# Fitting an antibody to a bacterial sugar phosphatase

A phenylalanine on one helix of D,D-heptose 1,7-bisphosphate phosphatase, from Pseudomonadota, offers a broad, greasy face to an antibody Fv. Around it lie glutamates, a histidine, a strand and several loops.

Target: MKYRFIFTKRSENPIKAAFLDRDGVINIDHAYVGNRSNFEFIPGAIEGIRLLRDKGFVPVIVTNQSGIGRAKYSLHEFSELTFWMAGVLEASGAAIGALYFCPHHPTGAFAPYLKACTCRKPEPGMILAAAQDLNIDPAASVIIGDKCSDIEAGARAGVPRRILVKKDGTHPFPDCSTEHETADNLLSAAKLL

Starting Fv: VH: DVKLVESGGGLVKLGGSLKLSCAASGFTFSDYTMSWVRQTPEKRLELVATIYYYDRWIYHPDTMKGRFTISRDNAKNTLYLQMSSLKSEDTALYYCARGPRSLPSVFDYWGQGTTLTVSS VL: DVVMTQTPLSLPVSLGDPASISCRSSQSFPSPKYTSYLHWYLQKPGQSPKLLIYKLSDRFSGVPDKFSGSGSGTDFTLKISRVEAEDQGVYFCSQDIDLPYTFGGGTKLEIK

Predicted complex (target, then binder):
Amino acid sequence: MKYRFIFTKRSENPIKAAFLDRDGVINIDHAYVGNRSNFEFIPGAIEGIRLLRDKGFVPVIVTNQSGIGRAKYSLHEFSELTFWMAGVLEASGAAIGALYFCPHHPTGAFAPYLKACTCRKPEPGMILAAAQDLNIDPAASVIIGDKCSDIEAGARAGVPRRILVKKDGTHPFPDCSTEHETADNLLSAAKLL
Amino acid sequence: DVKLVESGGGLVKLGGSLKLSCAASGFTFSDYTMSWVRQTPEKRLELVATIYYYDRWIYHPDTMKGRFTISRDNAKNTLYLQMSSLKSEDTALYYCARGPRSLPSVFDYWGQGTTLTVSS
Amino acid sequence: DVVMTQTPLSLPVSLGDPASISCRSSQSFPSPKYTSYLHWYLQKPGQSPKLLIYKLSDRFSGVPDKFSGSGSGTDFTLKISRVEAEDQGVYFCSQDIDLPYTFGGGTKLEIK
């Protein structure tokens, strides 16, 4: 999996992860958030990530970023945003272990990104790649997302605890027939663990 | 002056391991993205690995299927490449290359290179 | 992977004549934003590569204005208005639009 940033060393022993969506879970979903001017943390998100770390989870972001493939922002713009966000989180005691992203879209992307891939959620490819790269046990892990595709990606990857949250902490839950728990936001989800 | 000096190359048997080093001076090392680029005997250039400019470990997947690990020690101004399971196609001249913060994949300064030869 | 194809492979040039080197991408650069991910390097004999042109057309520090880069879509060109002995070497184009970042195969420029 080539679309990844790894901030921590691979553990010799299996670890547990908190797989997190970015948009609607960590930051306000302003659609195609690809630069700092458009990035706004959801209230309580940093605290939620810190609490996940305190409970022994390694935070790992797994995010669909079709804005790259749709030319809304470049890979470089997204990379600069990601490094800034990771720095803010680290300075706040909420460091993430890695970020995995999918730039593809099956119909609306330009040539290198126009495809049906195995990494775009609900496909489990980003979760499985993180598990291999970081020595994560999916069975000891959790996924937290605001869309049913997040829950489905977790289920397909063998993640047993799947928590559906409200987009931006405020919007109604989407319909999702895949077995899951609910919480209002990232911080509330972290308190359940 | 910006200076990048690679070392640690040599002759290694198939399946062997080797660690390359790059000593950097003349700039604030931690502000720059660092990469390993190799030049094959056919003179083709190939990006091997990149580690980003924050004071933390960040690397891209390399084309070497996890056989190579890039790392940096910002306190020592040194870039590393740990190589394992070496194959004949890994024979090359290995360069240390610097990428500025605003253009991390544009290599503005290169070292002289260190040669790796993989023999049977 | 994005493949960068350079032509010609070898370019003999008379001293003082212009030179033109072509780089073709297997993927289109769909707008000026993306052509800024095309760069050129020069490797003089016995030396390591050096940055020449970045972001399609921007000359790196110390590079004379006889070097110019241009192009769009899949087709890119490096021009040298008057070739001198110190311009000999292998010219490489590169792209960083998508991972893995790749180089062209090189064009060897020689004074004949």

All structures here are models, and every verdict on binding is computed from a modeled interface, not measured.

Antibody residues carry HC (heavy chain) or LC (light chain) and are numbered sequentially along each chain. Unprefixed residues belong to the target, whose helical phenylalanine is F83. Each variant is built on and compared with the running best, initially the starting Fv.

## The heavy-chain CDR2 and the light-chain loops

What does HC R56S + LC P30V + LC Y37F + LC L99T do? HC R56 forms a salt bridge with E90 and contacts F7 and A86, LC P30 rests on F110, LC Y37 hydrogen-bonds to S74, and LC L99 meets K2 and L75. Predicted binding is sharply reduced. The salt bridge, the S74 hydrogen bond and the L75 contact all disappear, and any of these losses could matter.

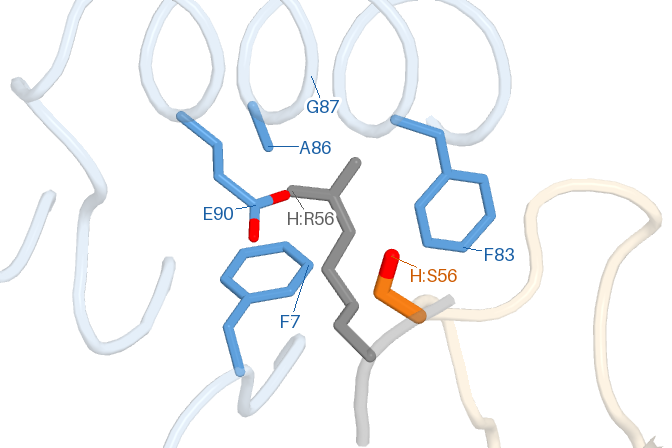
HC R56S near F7, A86 and E90, with the old side chain gray, the new one orange and target residues blue. Each close-up shows one of several predicted models, with close polar atoms joined by dashes; the text counts only contacts that most of the models share.

How about HC Y59L + LC I97Y + LC D98T + LC Y101W? HC Y59 lies against I6, LC I97's backbone hydrogen-bonds to Y113, LC D98 bonds to Y3 and Y113, and LC Y101 grazes L75 and H76. This is a far poorer predicted binder. The model cannot place it reliably, so there are no contacts to explain why.

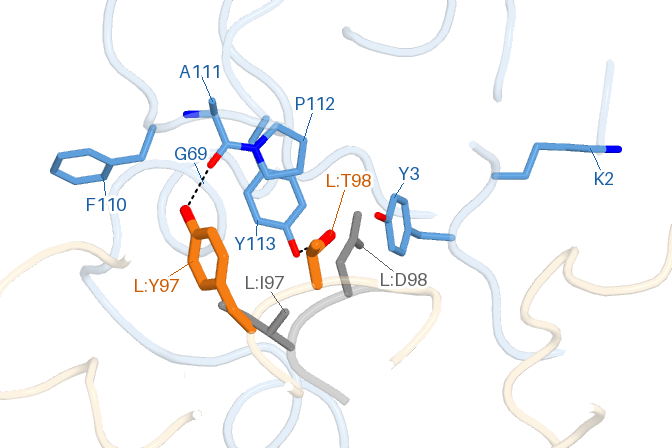
LC D98T and LC I97Y beside K2, Y3, P112 and Y113.

What happens with HC Y59L + LC Y101T, replacing the tyrosines at I6 and near L75? The variant comes out ahead in the prediction and becomes the running best. The leucine only brushes R4 and the threonine makes no lasting contact, so the contacts do not explain the gain.

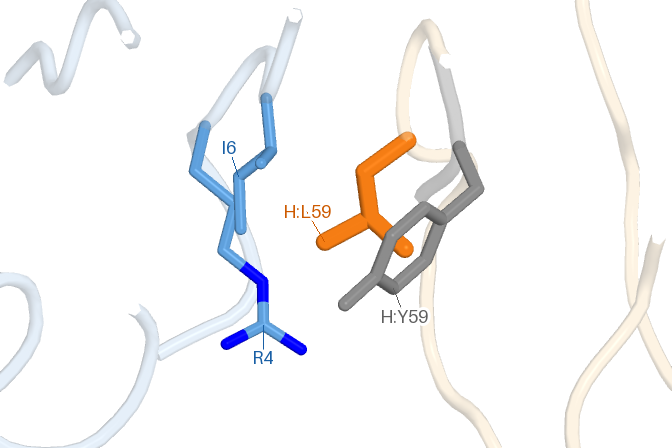
HC Y59L next to R4 and I6.

Where does HC L103S + LC Y37Q lead? HC L103 has no regular partner, while LC Y37 bonds to S74 and leans on H76. Predicted binding is reduced. Both new side chains merely skim H76, perhaps too little in this setting to offset the lost tyrosine contacts.

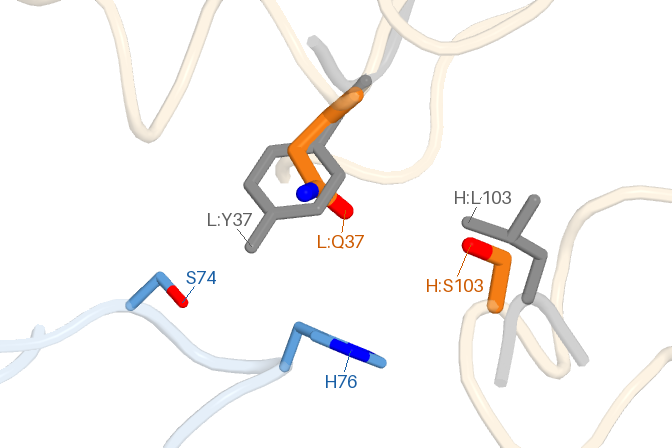
LC Y37Q and HC L103S near S74 and H76.

## Around F83 and the interface rim

How does HC Y52M + HC Y53F + HC L59F + LC L99E fare? HC Y52 sits against F83, HC Y53 grazes it, HC L59 brushes R4, and LC L99 meets K2 and L75. The prediction puts it far behind. Methionine still reaches F83, but the glutamate keeps only the backbone bond to K2. A charge probably suits L75's greasy surface poorly, though the other replacements may contribute.

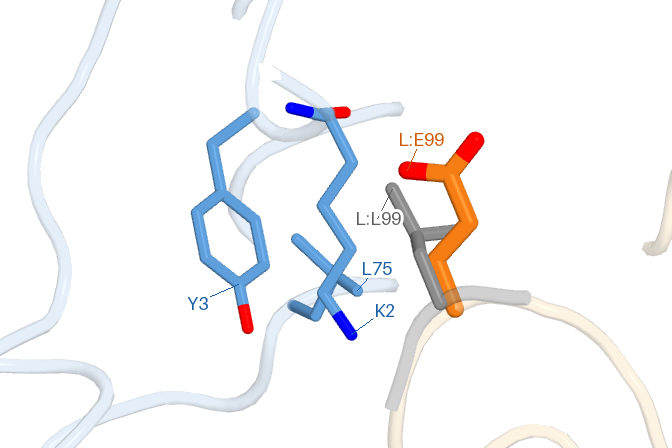
LC L99E beside K2, Y3 and L75.

What follows from HC Y53R + LC P30A, where the tyrosine skims F83 and the proline rests on F110? The result is a poorer predicted binder. Neither new residue holds a contact, and losing the proline ring against F110 is one plausible cost.

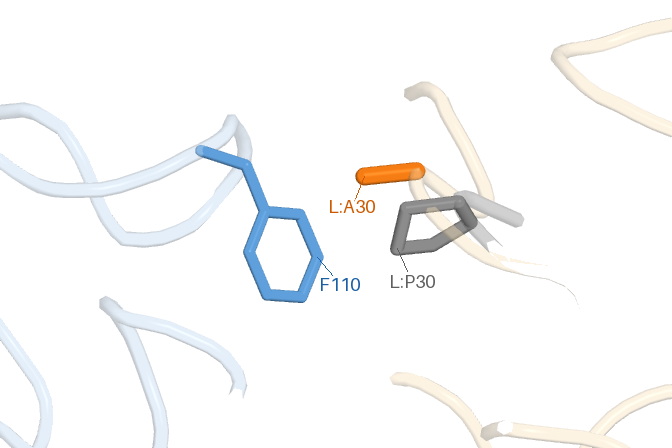
LC P30A next to F110.

And HC Y53I + HC D55W + LC Y34P + LC Y37F? HC Y53 grazes F83, HC D55 has no stable partner, LC Y34 touches A71, S74 and F110, and LC Y37 bonds to S74. Predicted binding is greatly reduced. The tryptophan spreads across F7, F83, A86, G87 and E90, but the pose shifts, and LC Y34's contacts and the S74 bond vanish. New packing on one side apparently cannot cover the disruption.

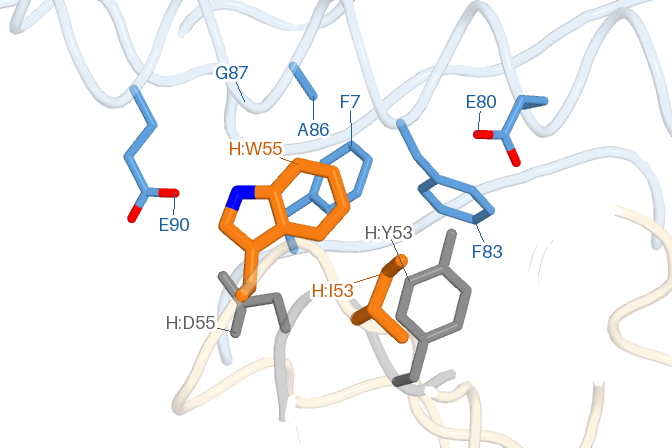
HC D55W and HC Y53I near F7, E80, F83 and E90.

## H76, E80 and the N-terminal strand

What comes of HC W57V + HC L103S + HC P104Y + LC L99F? HC W57 touches F7, HC L103 and HC P104 make no consistent contact, and LC L99 meets K2 and L75. Predicted binding is improved, and all four replacements carry forward. Valine nestles among F5, F7 and F83, serine hydrogen-bonds to H76 and E80, tyrosine brushes H76, and phenylalanine reaches F5. The chemistry looks well matched, but no single replacement can claim the credit.

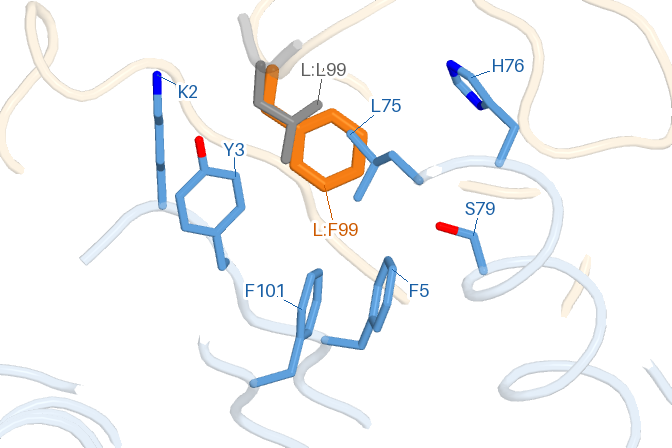
LC L99F among K2, Y3, F5 and L75.

What about HC S103R + LC Y34A, replacing the serine bonded to H76 and E80 and the tyrosine against A71 and S74? This variant comes out behind in the prediction. Arginine only grazes H76 and E80, and alanine loses touch with the target. The serine's close hydrogen bonds, the tyrosine's packing or both are probably missed.

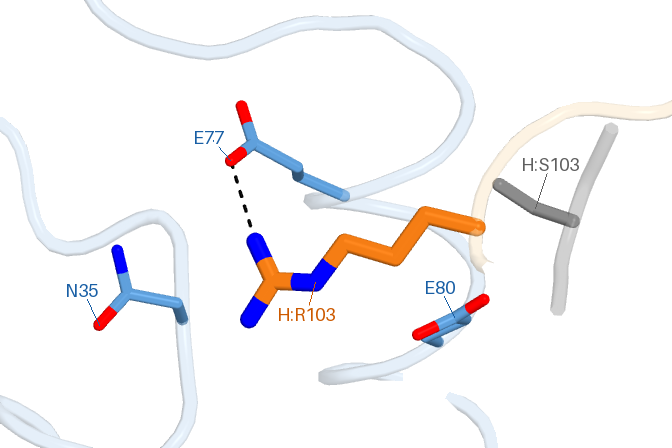
HC S103R near E77 and E80, with the old binder laid onto the new pose.

What does LC F99V alone do to a position touching K2, F5 and L75? Predicted binding is essentially unchanged, so phenylalanine stays. Valine keeps K2 and L75 and trades F5 for Y3, suggesting that nonpolar contact matters more here than a ring.

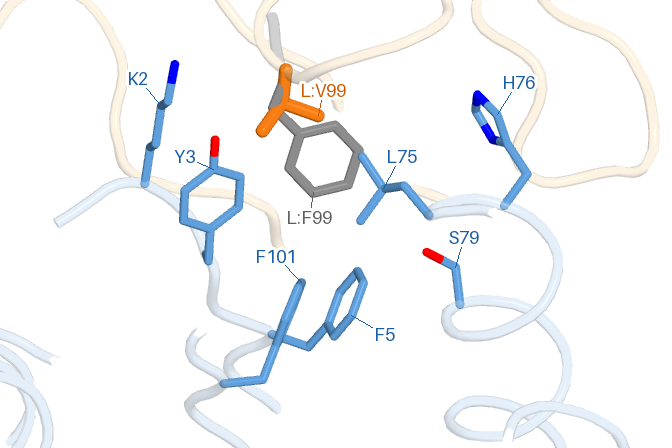
LC F99V beside K2, Y3, F5 and L75.

How does LC D96P + LC D98E turn out? LC D96 hydrogen-bonds to H76 through backbone and side chain, while LC D98 pairs with K2's charge and bonds to Y3 and Y113. It is a poorer predicted binder. Glutamate preserves LC D98's contacts, but proline loses H76, and HC S103's bonding also thins. That points toward the proline, which has neither a backbone NH nor a polar side chain.

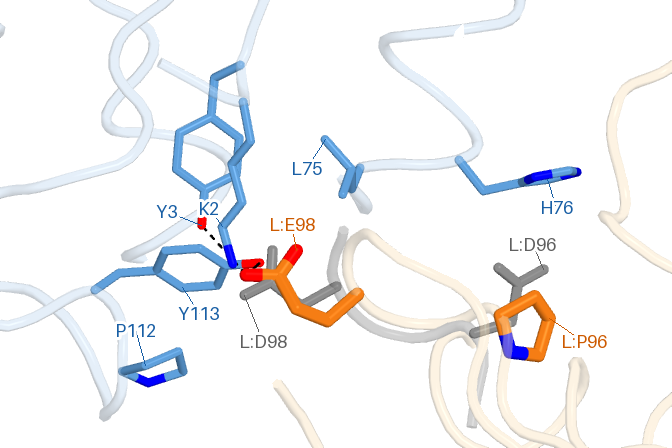
LC D98E and LC D96P near K2, Y3, H76 and Y113.

What does LC Y37Q do by itself, replacing the tyrosine on S74 and H76? It comes out ahead in the prediction and becomes the running best. Glutamine only skims H76, but across the interface HC I58 gains a backbone hydrogen bond with I6, HC Y53 settles against E80, and HC R56 against E90. The smaller residue may let the heavy chain seat better. Its earlier pairing with HC L103S fell behind, so context seems important.

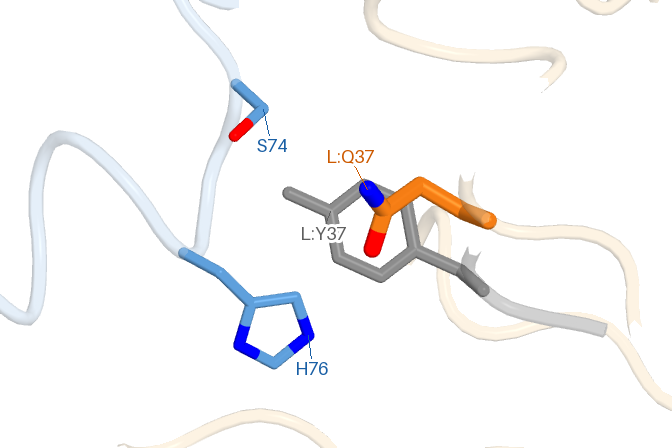
LC Y37Q beside S74 and H76.

## The CDR3 loops and their neighbors

What is the effect of HC S102D + LC D98Y? The serine grazes E80, and the aspartate engages K2, Y3, P112 and Y113. Predicted binding is heavily reduced, and no dependable pose emerges. Removing the charge facing K2 and adding a like charge near E80 are both plausible causes.

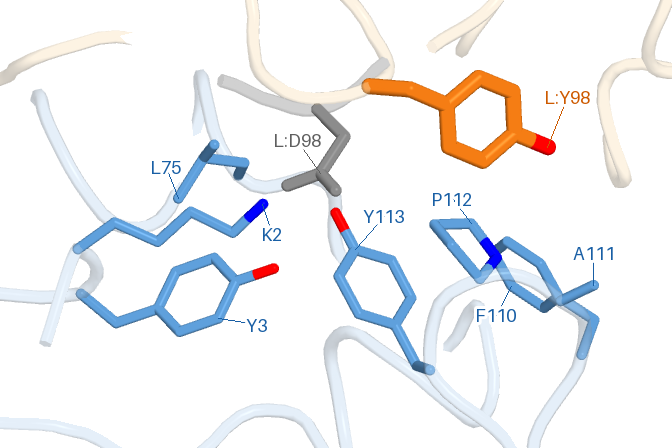
LC D98Y near K2, Y3, P112 and Y113.

How about HC Y52L + HC Y54D + LC S31G + LC D98T? HC Y52 touches F5 and F83, HC Y54 touches F7 and F83 and bonds to G87's backbone, LC S31 has no regular partner, and LC D98 pairs with K2. This one lands far behind in the prediction, with its placement uncertain. Stripping aromatic cover from F83 could hurt, as could losing the acid.

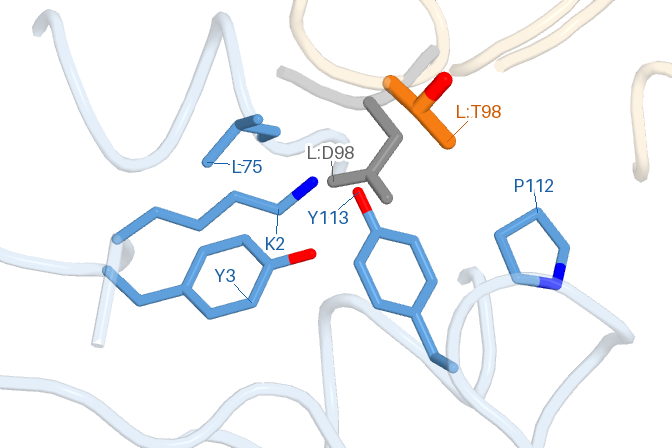
LC D98T beside K2, Y3 and Y113.

What happens when LC T101Y puts tyrosine back in place of a threonine with no lasting contact? Predicted binding is reduced. The ring just brushes L75, while HC Y52 loses F5 and HC Y53 loses E80. Bulk here may disturb the fit elsewhere, consistent with the earlier gain that included LC Y101T.

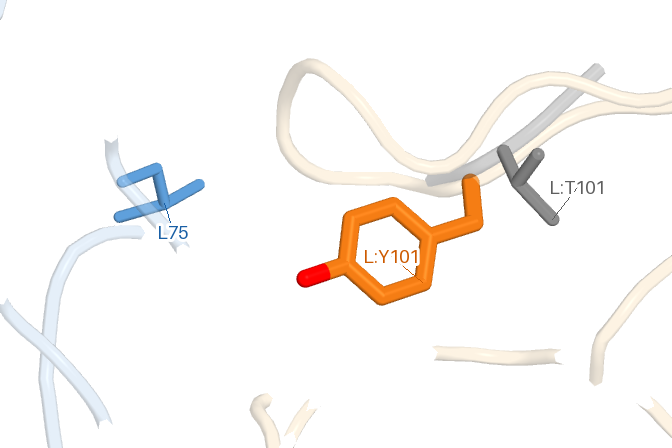
LC T101Y next to L75.

What does HC P100A + HC R101K do, given that neither original residue holds onto the target? The pair makes a poorer predicted binder. The new residues also stay clear, yet HC R56 loses its salt bridge to E90, which HC Y54 now hydrogen-bonds instead. An indirect effect through loop shape is possible.

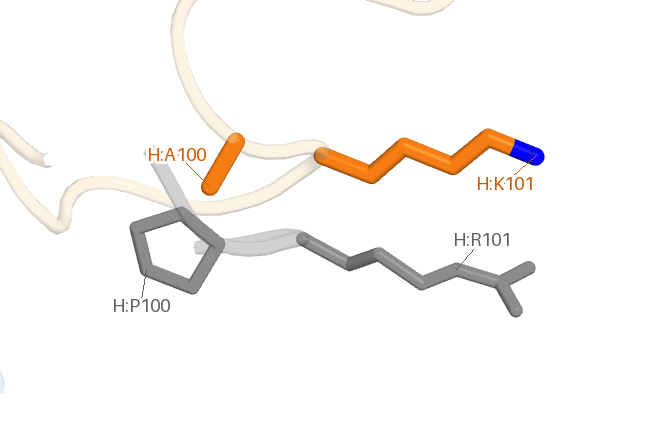
HC P100A and HC R101K, with no target residue close enough to draw.

## What this surface asks for

The best design is a far better predicted binder than the start, with a confidently modeled interface. It carries HC W57V + HC Y59L + HC L103S + HC P104Y + LC Y37Q + LC L99F + LC Y101T.

Best design: VH: DVKLVESGGGLVKLGGSLKLSCAASGFTFSDYTMSWVRQTPEKRLELVATIYYYDRVILHPDTMKGRFTISRDNAKNTLYLQMSSLKSEDTALYYCARGPRSSYSVFDYWGQGTTLTVSS VL: DVVMTQTPLSLPVSLGDPASISCRSSQSFPSPKYTSQLHWYLQKPGQSPKLLIYKLSDRFSGVPDKFSGSGSGTDFTLKISRVEAEDQGVYFCSQDIDFPTTFGGGTKLEIK

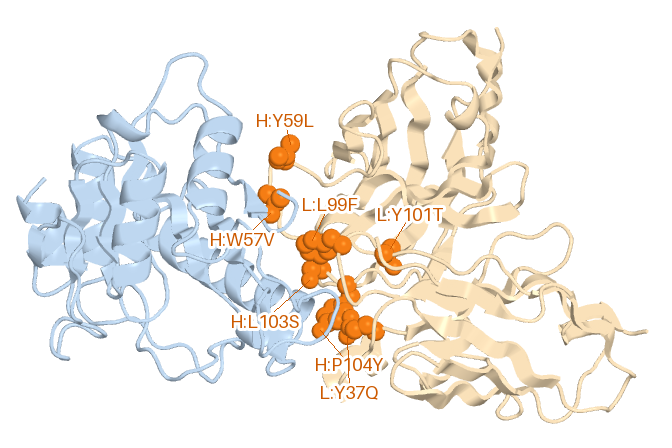
The whole final complex, with the target pale blue, the binder pale orange and side chains that differ from the start as orange spheres.

The predictions favor aromatic and nonpolar cover for F5, F7 and F83, supplied by HC Y52, Y53, Y54 and V57, with HC I58's backbone bonded to I6. They favor opposite charges at the edges: HC R56 for E90 and an acid at LC 98 for K2. H76 and E80 suit compact hydrogen-bonding partners, with LC D96 on the histidine and HC S103 on both. L75 suits phenylalanine or valine at LC 99, while LC P30 and LC Y34 hold the rim at F110 and A71.

Single replacements favor glutamine at LC 37 and threonine at LC 101 over tyrosine, at least in the later designs. Evidence from combined replacements is less certain, but it argues against a neutral residue at LC 98, a polar one at LC 99, proline at LC 96, and changing HC P100 and HC R101 just because they miss the target.